User: The target is PTS fructose transporter subunit IIA from unclassified Elusimicrobiota, possibly just one domain of it.

Target sequence: MKILDFLAESCVLTELEGKTKKAVVTELVEVLAKKKSQLKNVDKVVEAIMKRESTGSTGIGQGVAIPHAKSEDVTRIVASLGISKAGIDFDSLDGEPVYIIFLMVAPPESISEHLQAIAKISRLLKDKFFRQSLRDAQTPSDIIKIIKEEDEL

Starting minibinder: SNLLEEAAEFHDKAKYILSRDFEEALEEIQEEIDNNDDLTEEEIEELEEKMEQIRKLQKMLLKLLQ

Co-folded model of the target and the binder:
């Protein structure tokens, strides 16, 4: 699978406006909902993600969070990616701010693909140079290019 | 070096996060088996096969996060 199979350029934000965990999750779900064929009920999906967060933060550390949830409101795996210049308190496992937020929502019946996608983006985000390239990117198109190059075998 | 330690810490935390999702997926299937009196034997077998697929996937993904 390729990350760009479920992350569209229109769902990349190079400068998040939200200042809290819930605000950035909401902002990233709202981007997905701009196409109603992707996602219909923003509040319902935000609640699902925040419920998953309550069982243990998805702030991996080193500036990265991977908020995610299962929801019947999507018919396929969809993702959005946001960069915070200032950093967000995401209750990260290393106690540091988050600058890269990769949000993912999948149908309940796609759990195996969902888990594989989470593992794949986590493996890419382990690379310090990849994280720095995402943070330095100027446009959503630049981010798409960076991901395309790094997601090759 | 510090880069190797940082990568290992990231890896361990990503595994921890993903393990919570695997545990939840398995628990949900088991609760369906335990609590849905309307399931046929074939439906139970299908759910048990799905659980086994998820366990195999967990083992594979621990290697991919290296």

The structures and binding effects discussed here are inferred by computation, not observed in experiments.

What happens with p.Arg20Met and p.Leu57Ala together? Arg20, in the binder's first helix, hydrogen-bonds to the backbone of target Thr55, and Leu57, in its second, rests against target Ser112, Leu115 and Gln116.

Reply: The modelled interaction gets much weaker, and the binder can no longer be placed reliably. Methionine cannot make arginine's hydrogen bond and alanine offers less nonpolar surface, but this variant cannot tell us whether either loss is responsible. The starting design remains the current lead.

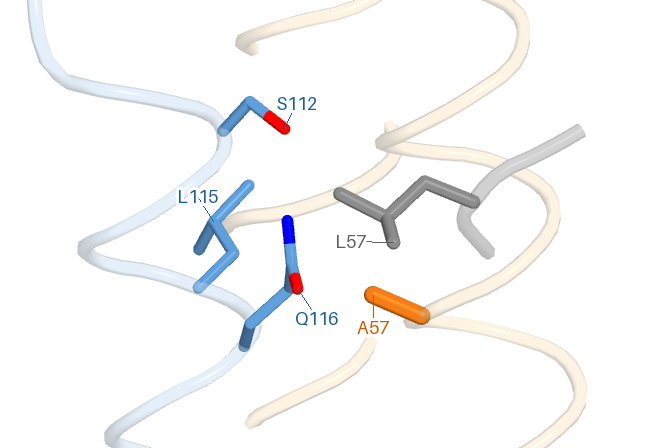
The p.Leu57Ala site beside target Ser112, Leu115 and Gln116, with the old side chain gray, the new one orange and target residues blue. The close-ups each come from a single predicted structure, whose polar contacts are dashed; the discussion ignores those that don't recur across predictions.

User: How about p.Ile17Phe with p.Arg20Thr? Besides Arg20's link to target Thr55, this involves first-helix Ile17, which nestles against target Thr58, Ile60 and Leu93 and hydrogen-bonds through its backbone to target Arg52.

Reply: This pair also makes the modelled interaction far weaker, with no dependable binding arrangement. A phenyl ring may be too bulky for the space isoleucine fills, though the threonine could contribute too.

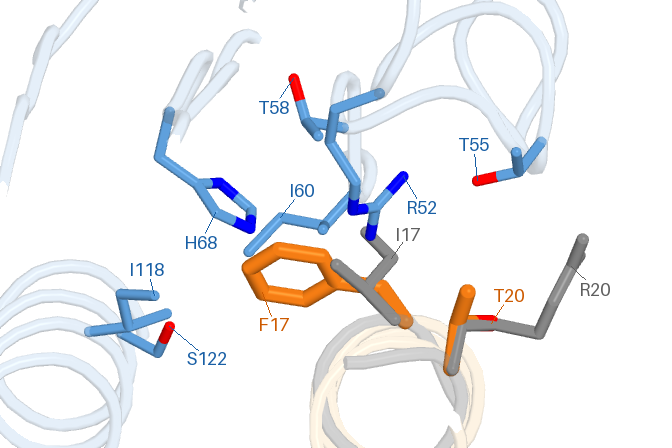
The p.Ile17Phe and p.Arg20Thr mutations near target Arg52, Thr55, Thr58 and Ile60.

User: What does p.Asp21Ser do? This first-helix aspartate forms a salt bridge with target Arg52, and both hydrogen-bonds to and lies against target His68.

Reply: It weakens the modelled interaction. Ser21 hydrogen-bonds to both partners and still touches His68, but has no charge for a salt bridge. Binder Glu24 pairs with Arg52 instead, and binder Ile17 picks up target Ile66. These apparently do not make up for a carboxylate at position 21, so the aspartate stays.

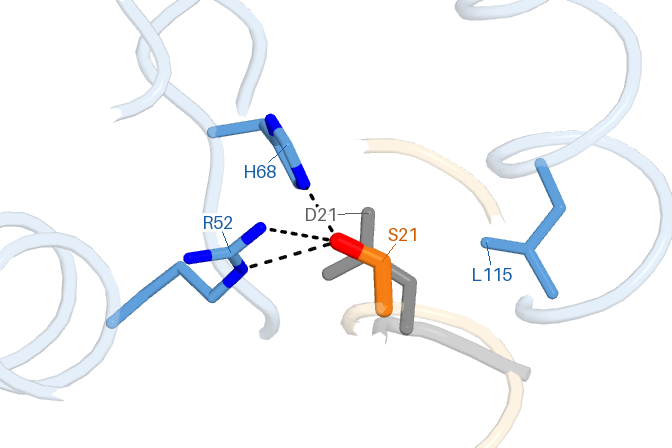
The p.Asp21Ser mutation with target Arg52, His68 and Leu115.

User: And p.Ala7Gly with p.Leu57Trp? Ala7, in the binder's first helix, only grazes target Lys126, while Leu57 meets target Ser112, Leu115 and Gln116.

Reply: The modelled interaction is weaker with these two. Gly7 still grazes Lys126. Trp57 keeps Ser112 and Gln116 but misses Leu115, which binder Asp21 now touches. Glycine may loosen the helix, or the large indole may fit poorly; the effects cannot be separated here.

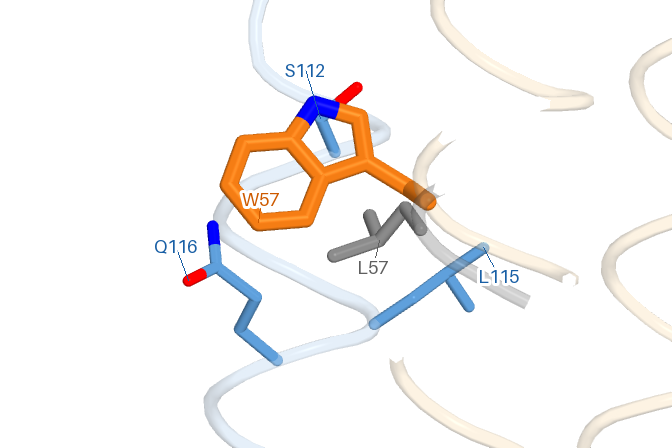
The p.Leu57Trp mutation facing target Ser112, Leu115 and Gln116.

User: What about p.Phe10Val plus p.Asp21Glu? Phe10, on the first helix, sits among target Ile60, Gln62, Val64, Leu125 and Lys126, and Asp21 engages target Arg52 and His68.

Reply: Together they greatly weaken the modelled interaction, leaving the binder's position uncertain. Valine probably underfills the largely nonpolar pocket. Glutamate keeps the charge but reaches farther, which could upset the polar contacts. Either or both may be at fault.

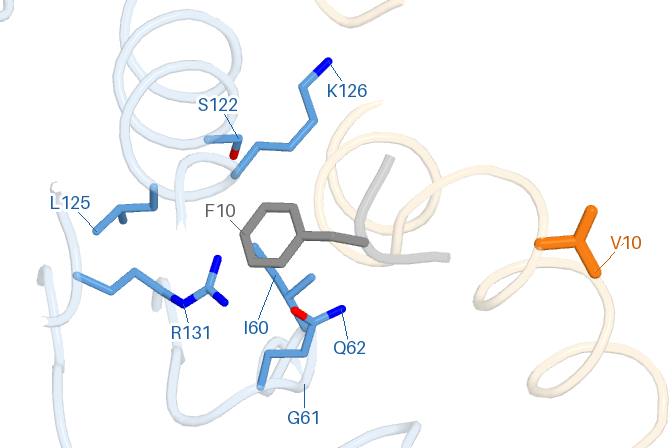
The p.Phe10Val mutation near target Ile60, Gln62, Leu125 and Lys126, with the variant laid onto the earlier design's pose.

User: Suppose the only mutation is p.Phe10Trp, replacing the ring that lies in that pocket between target Ile60 and Leu125.

Reply: The modelled interaction stays about the same. Trp10 keeps all of phenylalanine's partners and adds target Ser122, with hydrogen bonding that includes the serine's backbone. Binder Tyr16 gains target Leu93, while binder Ala14 loses target Ile60. The pocket seems to accept a larger aromatic ring without rewarding it, and the current lead keeps Phe10.

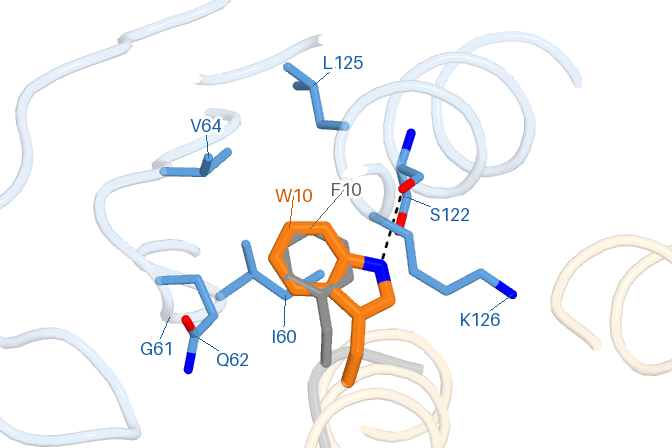
The p.Phe10Trp mutation among target Ile60, Val64, Ser122, Leu125 and Lys126.

User: How does p.Phe10Met fare in place of the same ring and its contacts?

Reply: Here the modelled interaction becomes much weaker, and no convincing complex emerges. Methionine is hydrophobic, but slender and flexible. Since tryptophan is tolerated, the pocket likely needs a broad, rigid aromatic face.

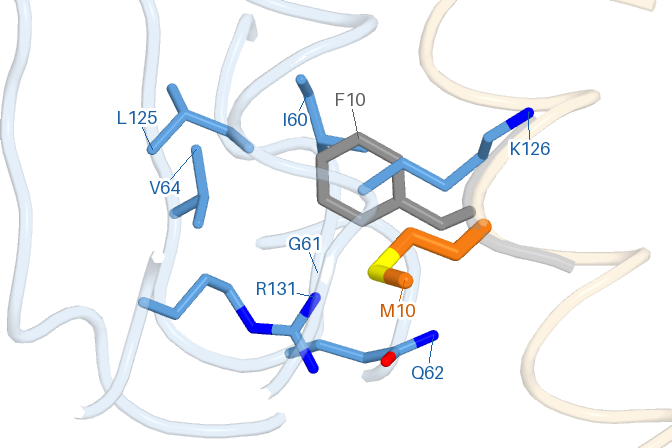
The p.Phe10Met mutation near target Ile60, Val64 and Leu125, with the variant superimposed on the earlier design's pose.

User: What follows from p.Leu65Val, at the end of the binder's second helix? The leucine leans on target Ala119 and Ser122, and its backbone hydrogen-bonds to target Lys126.

Reply: There is little change in the modelled interaction. Val65 keeps the backbone bond but loses the side-chain contacts, and binder Leu61 slips off target Leu115. That packing appears to be dispensable, although nothing is gained, so Leu65 is retained.

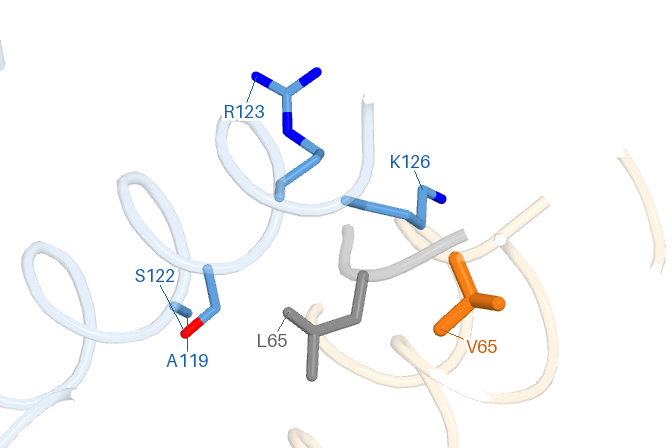
The p.Leu65Val mutation alongside target Ala119, Ser122, Arg123 and Lys126.

User: What if p.Leu57Ala is made alone, trimming the side chain that meets target Ser112, Leu115 and Gln116?

Reply: The modelled interaction is essentially unchanged. Ala57 touches only Gln116, and binder Leu18 and Leu61 lose target Ala119 and Leu115, respectively. Perhaps in compensation, binder Lys13 hydrogen-bonds to target Gln62 and trades its packing against target Asp94 for a salt bridge, while binder Leu3 reaches target Phe129. The first variant's large loss therefore probably comes from Met20 or from the combination. The current lead stands.

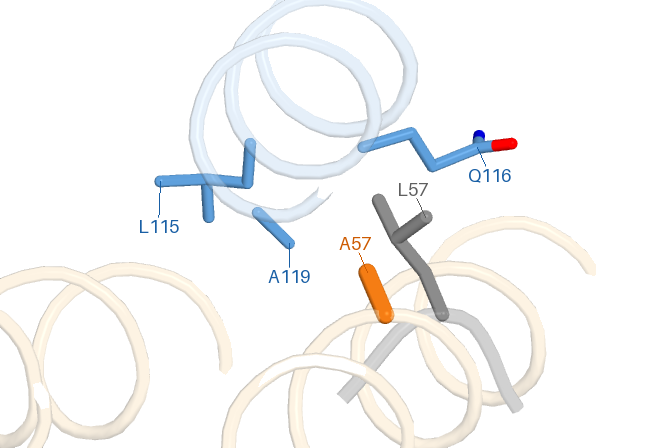
The p.Leu57Ala mutation near target Leu115, Gln116 and Ala119, with the old binder laid onto the new pose.

User: How do p.Ile17Asn and p.Lys50Trp behave together? Ile17 contacts target Arg52, Thr58, Ile60 and Leu93, whereas Lys50, on the binder's second helix, just brushes target Ile111.

Reply: A much weaker modelled interaction results, with no trustworthy placement. A polar amide against Ile60 and Leu93 is a plausible cause, but the tryptophan's part is unknown.

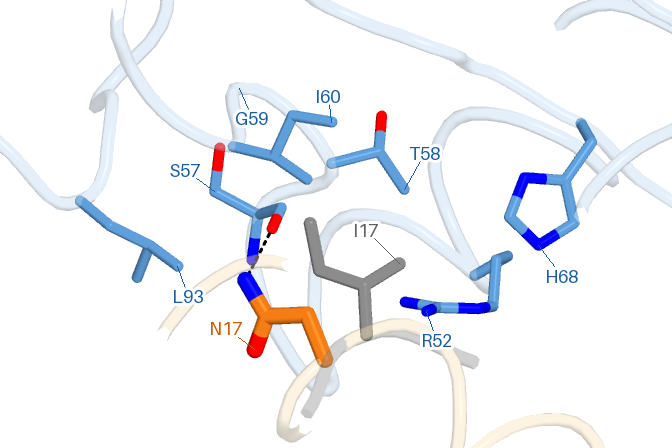
The p.Ile17Asn mutation near target Arg52, Thr58, Ile60 and Leu93.

User: And p.Lys13Phe with p.Ile17Thr? Lys13 lies along target Ile60, Leu93 and Asp94, a helical turn from binder Ile17, which shares Ile60 and Leu93.

Reply: The modelled interaction weakens sharply, and the binding geometry is unresolved. Threonine keeps isoleucine's branching but is smaller and more polar, while phenylalanine might crowd the target loops. Both alter the same patch, so neither can be singled out.

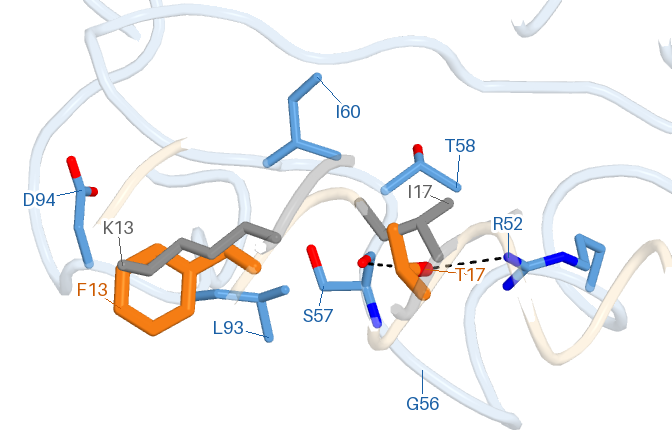
The p.Lys13Phe and p.Ile17Thr mutations near target Thr58, Ile60, Leu93 and Asp94.

User: What is the effect of p.Arg20Pro, at the residue that hydrogen-bonds to the backbone of target Thr55?

Reply: It leaves the modelled interaction far weaker, without a credible docked structure. Proline lacks the backbone NH that a helix needs, so it probably distorts the stretch carrying binder Ile17 and Asp21. That says little about the value of arginine itself.

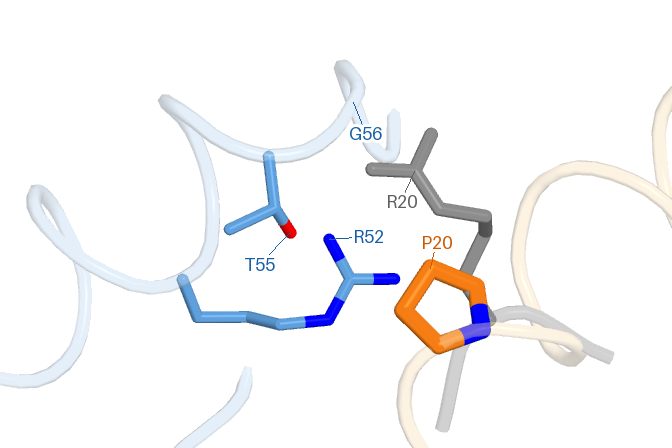
The p.Arg20Pro mutation beside target Arg52, Thr55 and Gly56.

User: What about reversing a charge with p.Lys50Glu, where the lysine only skims target Ile111?

Reply: The modelled interaction holds roughly steady. Glu50 settles more closely against Ile111 but forms no salt bridge. Charge seems to matter little at this peripheral position, and the mutation is not carried forward.

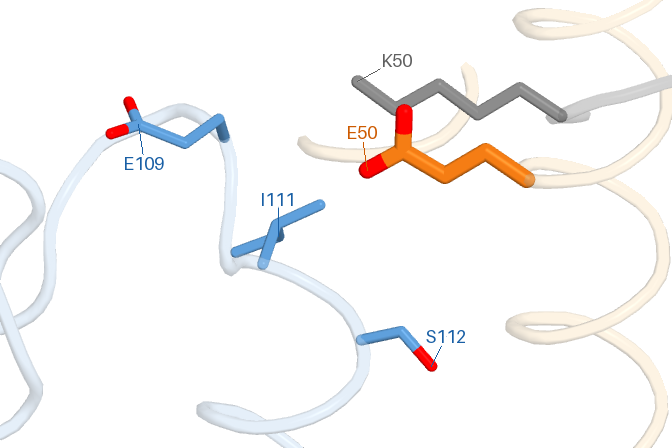
The p.Lys50Glu mutation near target Glu109, Ile111 and Ser112.

User: How about p.Leu3Gly with p.Lys13Gly? Leu3, early in the first helix, has a glancing contact with target Lys128, and Lys13 covers target Ile60, Leu93 and Asp94.

Reply: The modelled interaction gets considerably weaker. Gly3 has no stable partner, and Gly13 hardly reaches Ile60 and Leu93. The backbone bonds from binder Ile17 to target Arg52 and from binder Leu65 to target Lys126 disappear, as does Leu65's contact with target Ala119. Lost packing and a floppier helix could both explain such widespread loosening.

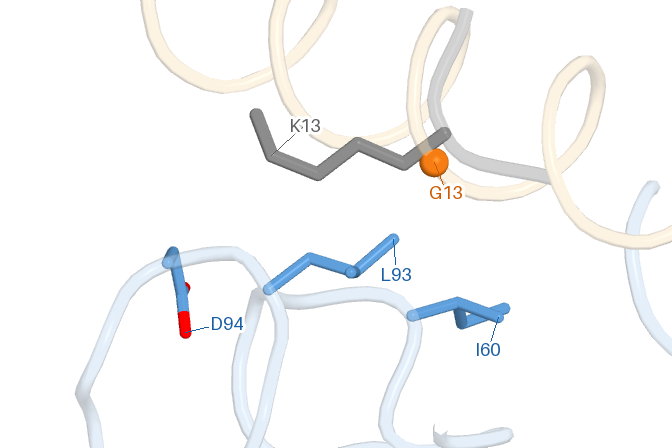
The p.Lys13Gly mutation opposite target Ile60, Leu93 and Asp94.

User: What does p.Ile17Asp do by itself, replacing the side chain that rests on target Thr58, Ile60 and Leu93?

Reply: It makes the modelled interaction much weaker, and the prediction settles on no reliable complex. Target Arg52 is close, but burying a carboxylate against nonpolar residues is probably too costly. This isolates position 17 as sensitive, consistent with the paired variants carrying phenylalanine, asparagine or threonine there.

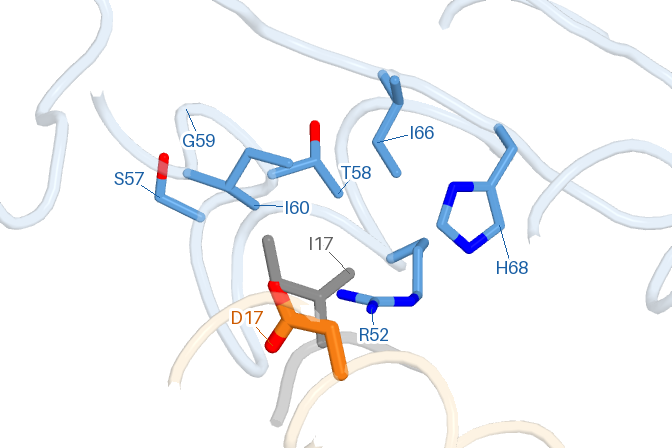
The p.Ile17Asp mutation near target Arg52, Thr58, Ile60 and His68.

User: And p.His11Glu? This histidine, in the binder's first helix, makes only marginal contact with target Lys126.

Reply: The modelled interaction gets stronger. Glu11 forms a salt bridge with Lys126, and binder Glu6 comes to rest against target Gln62. The likely benefit is a complementary charge next to the Phe10 pocket, added without disturbing it. This variant becomes the current lead.

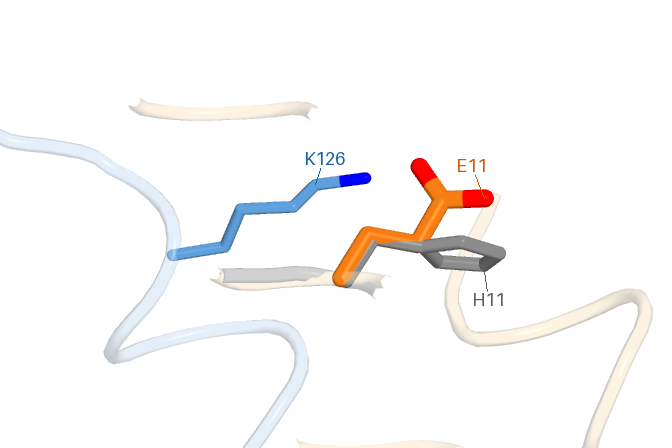
The p.His11Glu mutation with target Lys126.

User: On that background, what do p.Lys13Leu and p.Leu57Met do? Binder Lys13 touches target Ile60, Leu93 and Asp94, and binder Leu57 now touches target Ser112 and Gln116.

Reply: Compared with the current lead, the modelled interaction is weaker. Leu13 keeps Ile60 and Leu93 but not Asp94, and Met57 exchanges Gln116 for Leu115. Binder Phe10 and Tyr16 gain target Gly61 and Leu93, respectively, while binder Glu6 loses target Gln62 and binder Leu64 loses a backbone bond to target Arg123. These mixed shifts reveal no clear cause, and both mutations are dropped.

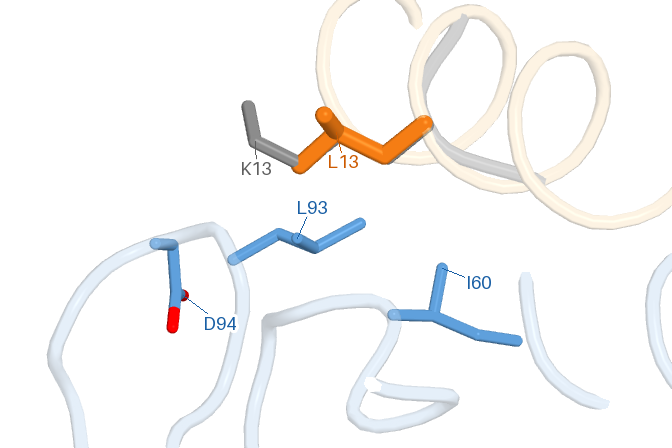
The p.Lys13Leu mutation against target Ile60, Leu93 and Asp94.

User: What happens with p.Arg20Ile and p.Ile54Leu? Binder Arg20 hydrogen-bonds to the backbone of target Thr55, and Ile54, in the second helix, lightly touches target Ile111.

Reply: This pair strengthens the modelled interaction. Ile20 gives up the hydrogen bond and fits against target Arg52 and Thr55, while Leu54 just grazes target Ser112 and Leu115. Binder Phe10 gains target Gly61 and binder Tyr16 gains target Leu93, though binder Ala14 and Leu18 lose target Ile60 and Ala119.

Isoleucine may help by covering nonpolar atoms and removing a positive charge beside Arg52. Yet the variants with methionine or threonine there also remove that charge and fare poorly, so shape or the accompanying mutation must matter. Neither mutation can take sole credit, and both join Glu11 in the current lead.

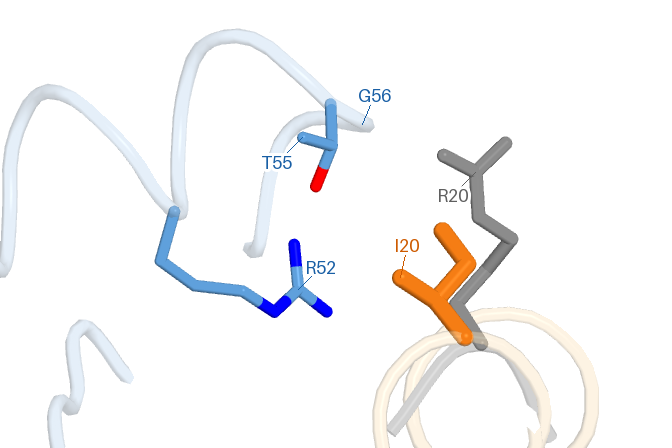
The p.Arg20Ile mutation next to target Arg52, Thr55 and Gly56.

User: What about p.Lys13Asn, at the lysine spanning target Ile60, Leu93 and Asp94?

Reply: The modelled interaction is about as strong as before. Asn13 still touches Ile60 and Leu93 and hydrogen-bonds to the Ile60 backbone, perhaps offsetting the loss of Asp94. Binder Ala25 also loses target Ile111. A positive charge seems unnecessary here, but the current lead keeps its lysine.

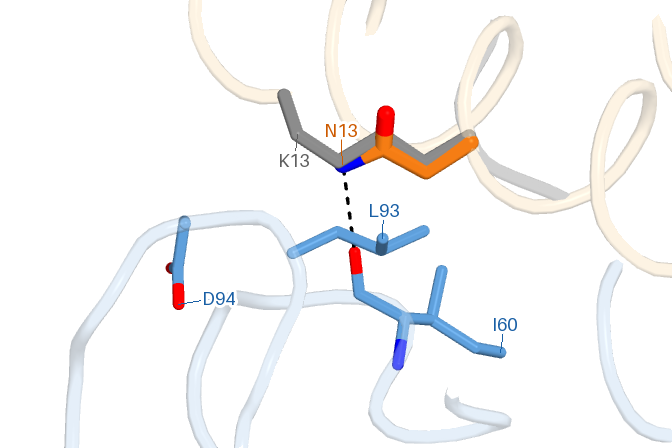
The p.Lys13Asn mutation with target Ile60, Leu93 and Asp94.

User: Which design comes out best overall?

Reply: The one carrying p.His11Glu, p.Arg20Ile and p.Ile54Leu. Its modelled interaction is much stronger than the starting design's, and its interface is predicted with confidence.

Final sequence: SNLLEEAAEFEDKAKYILSIDFEEALEEIQEEIDNNDDLTEEEIEELEEKMEQLRKLQKMLLKLLQ

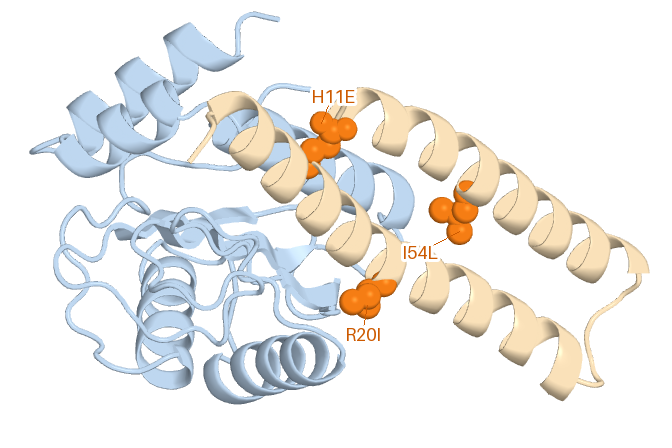
The whole final complex, with the target pale blue, the binder pale orange and the side chains that differ from the start as orange spheres.

User: So what does this target want from a binder?

Reply: The predictions favor an intact first helix carrying an aromatic ring at position 10, for the pocket around target Ile60, Val64 and Leu125, and isoleucine at 17, against target Thr58, Ile60 and Leu93. Around these they favor acidic side chains: Asp21 for target Arg52 and His68, and Glu11 for target Lys126. Binder Glu28 also pairs with target Lys70, though no variant tests it. Lysine or asparagine suits position 13, and Ile20 is favored in combination with Leu54.

The second helix lays leucines along the target helix from Ser112 to Arg123 and appears more forgiving, tolerating Glu50, Ala57 or Val65 individually.

The predictions argue against a nonaromatic residue at 10, a charged or polar one at 17, losing the carboxylate at 21, and proline or glycine in the first helix, although the evidence on glycine and on neutral polar residues at 17 comes only from paired mutations.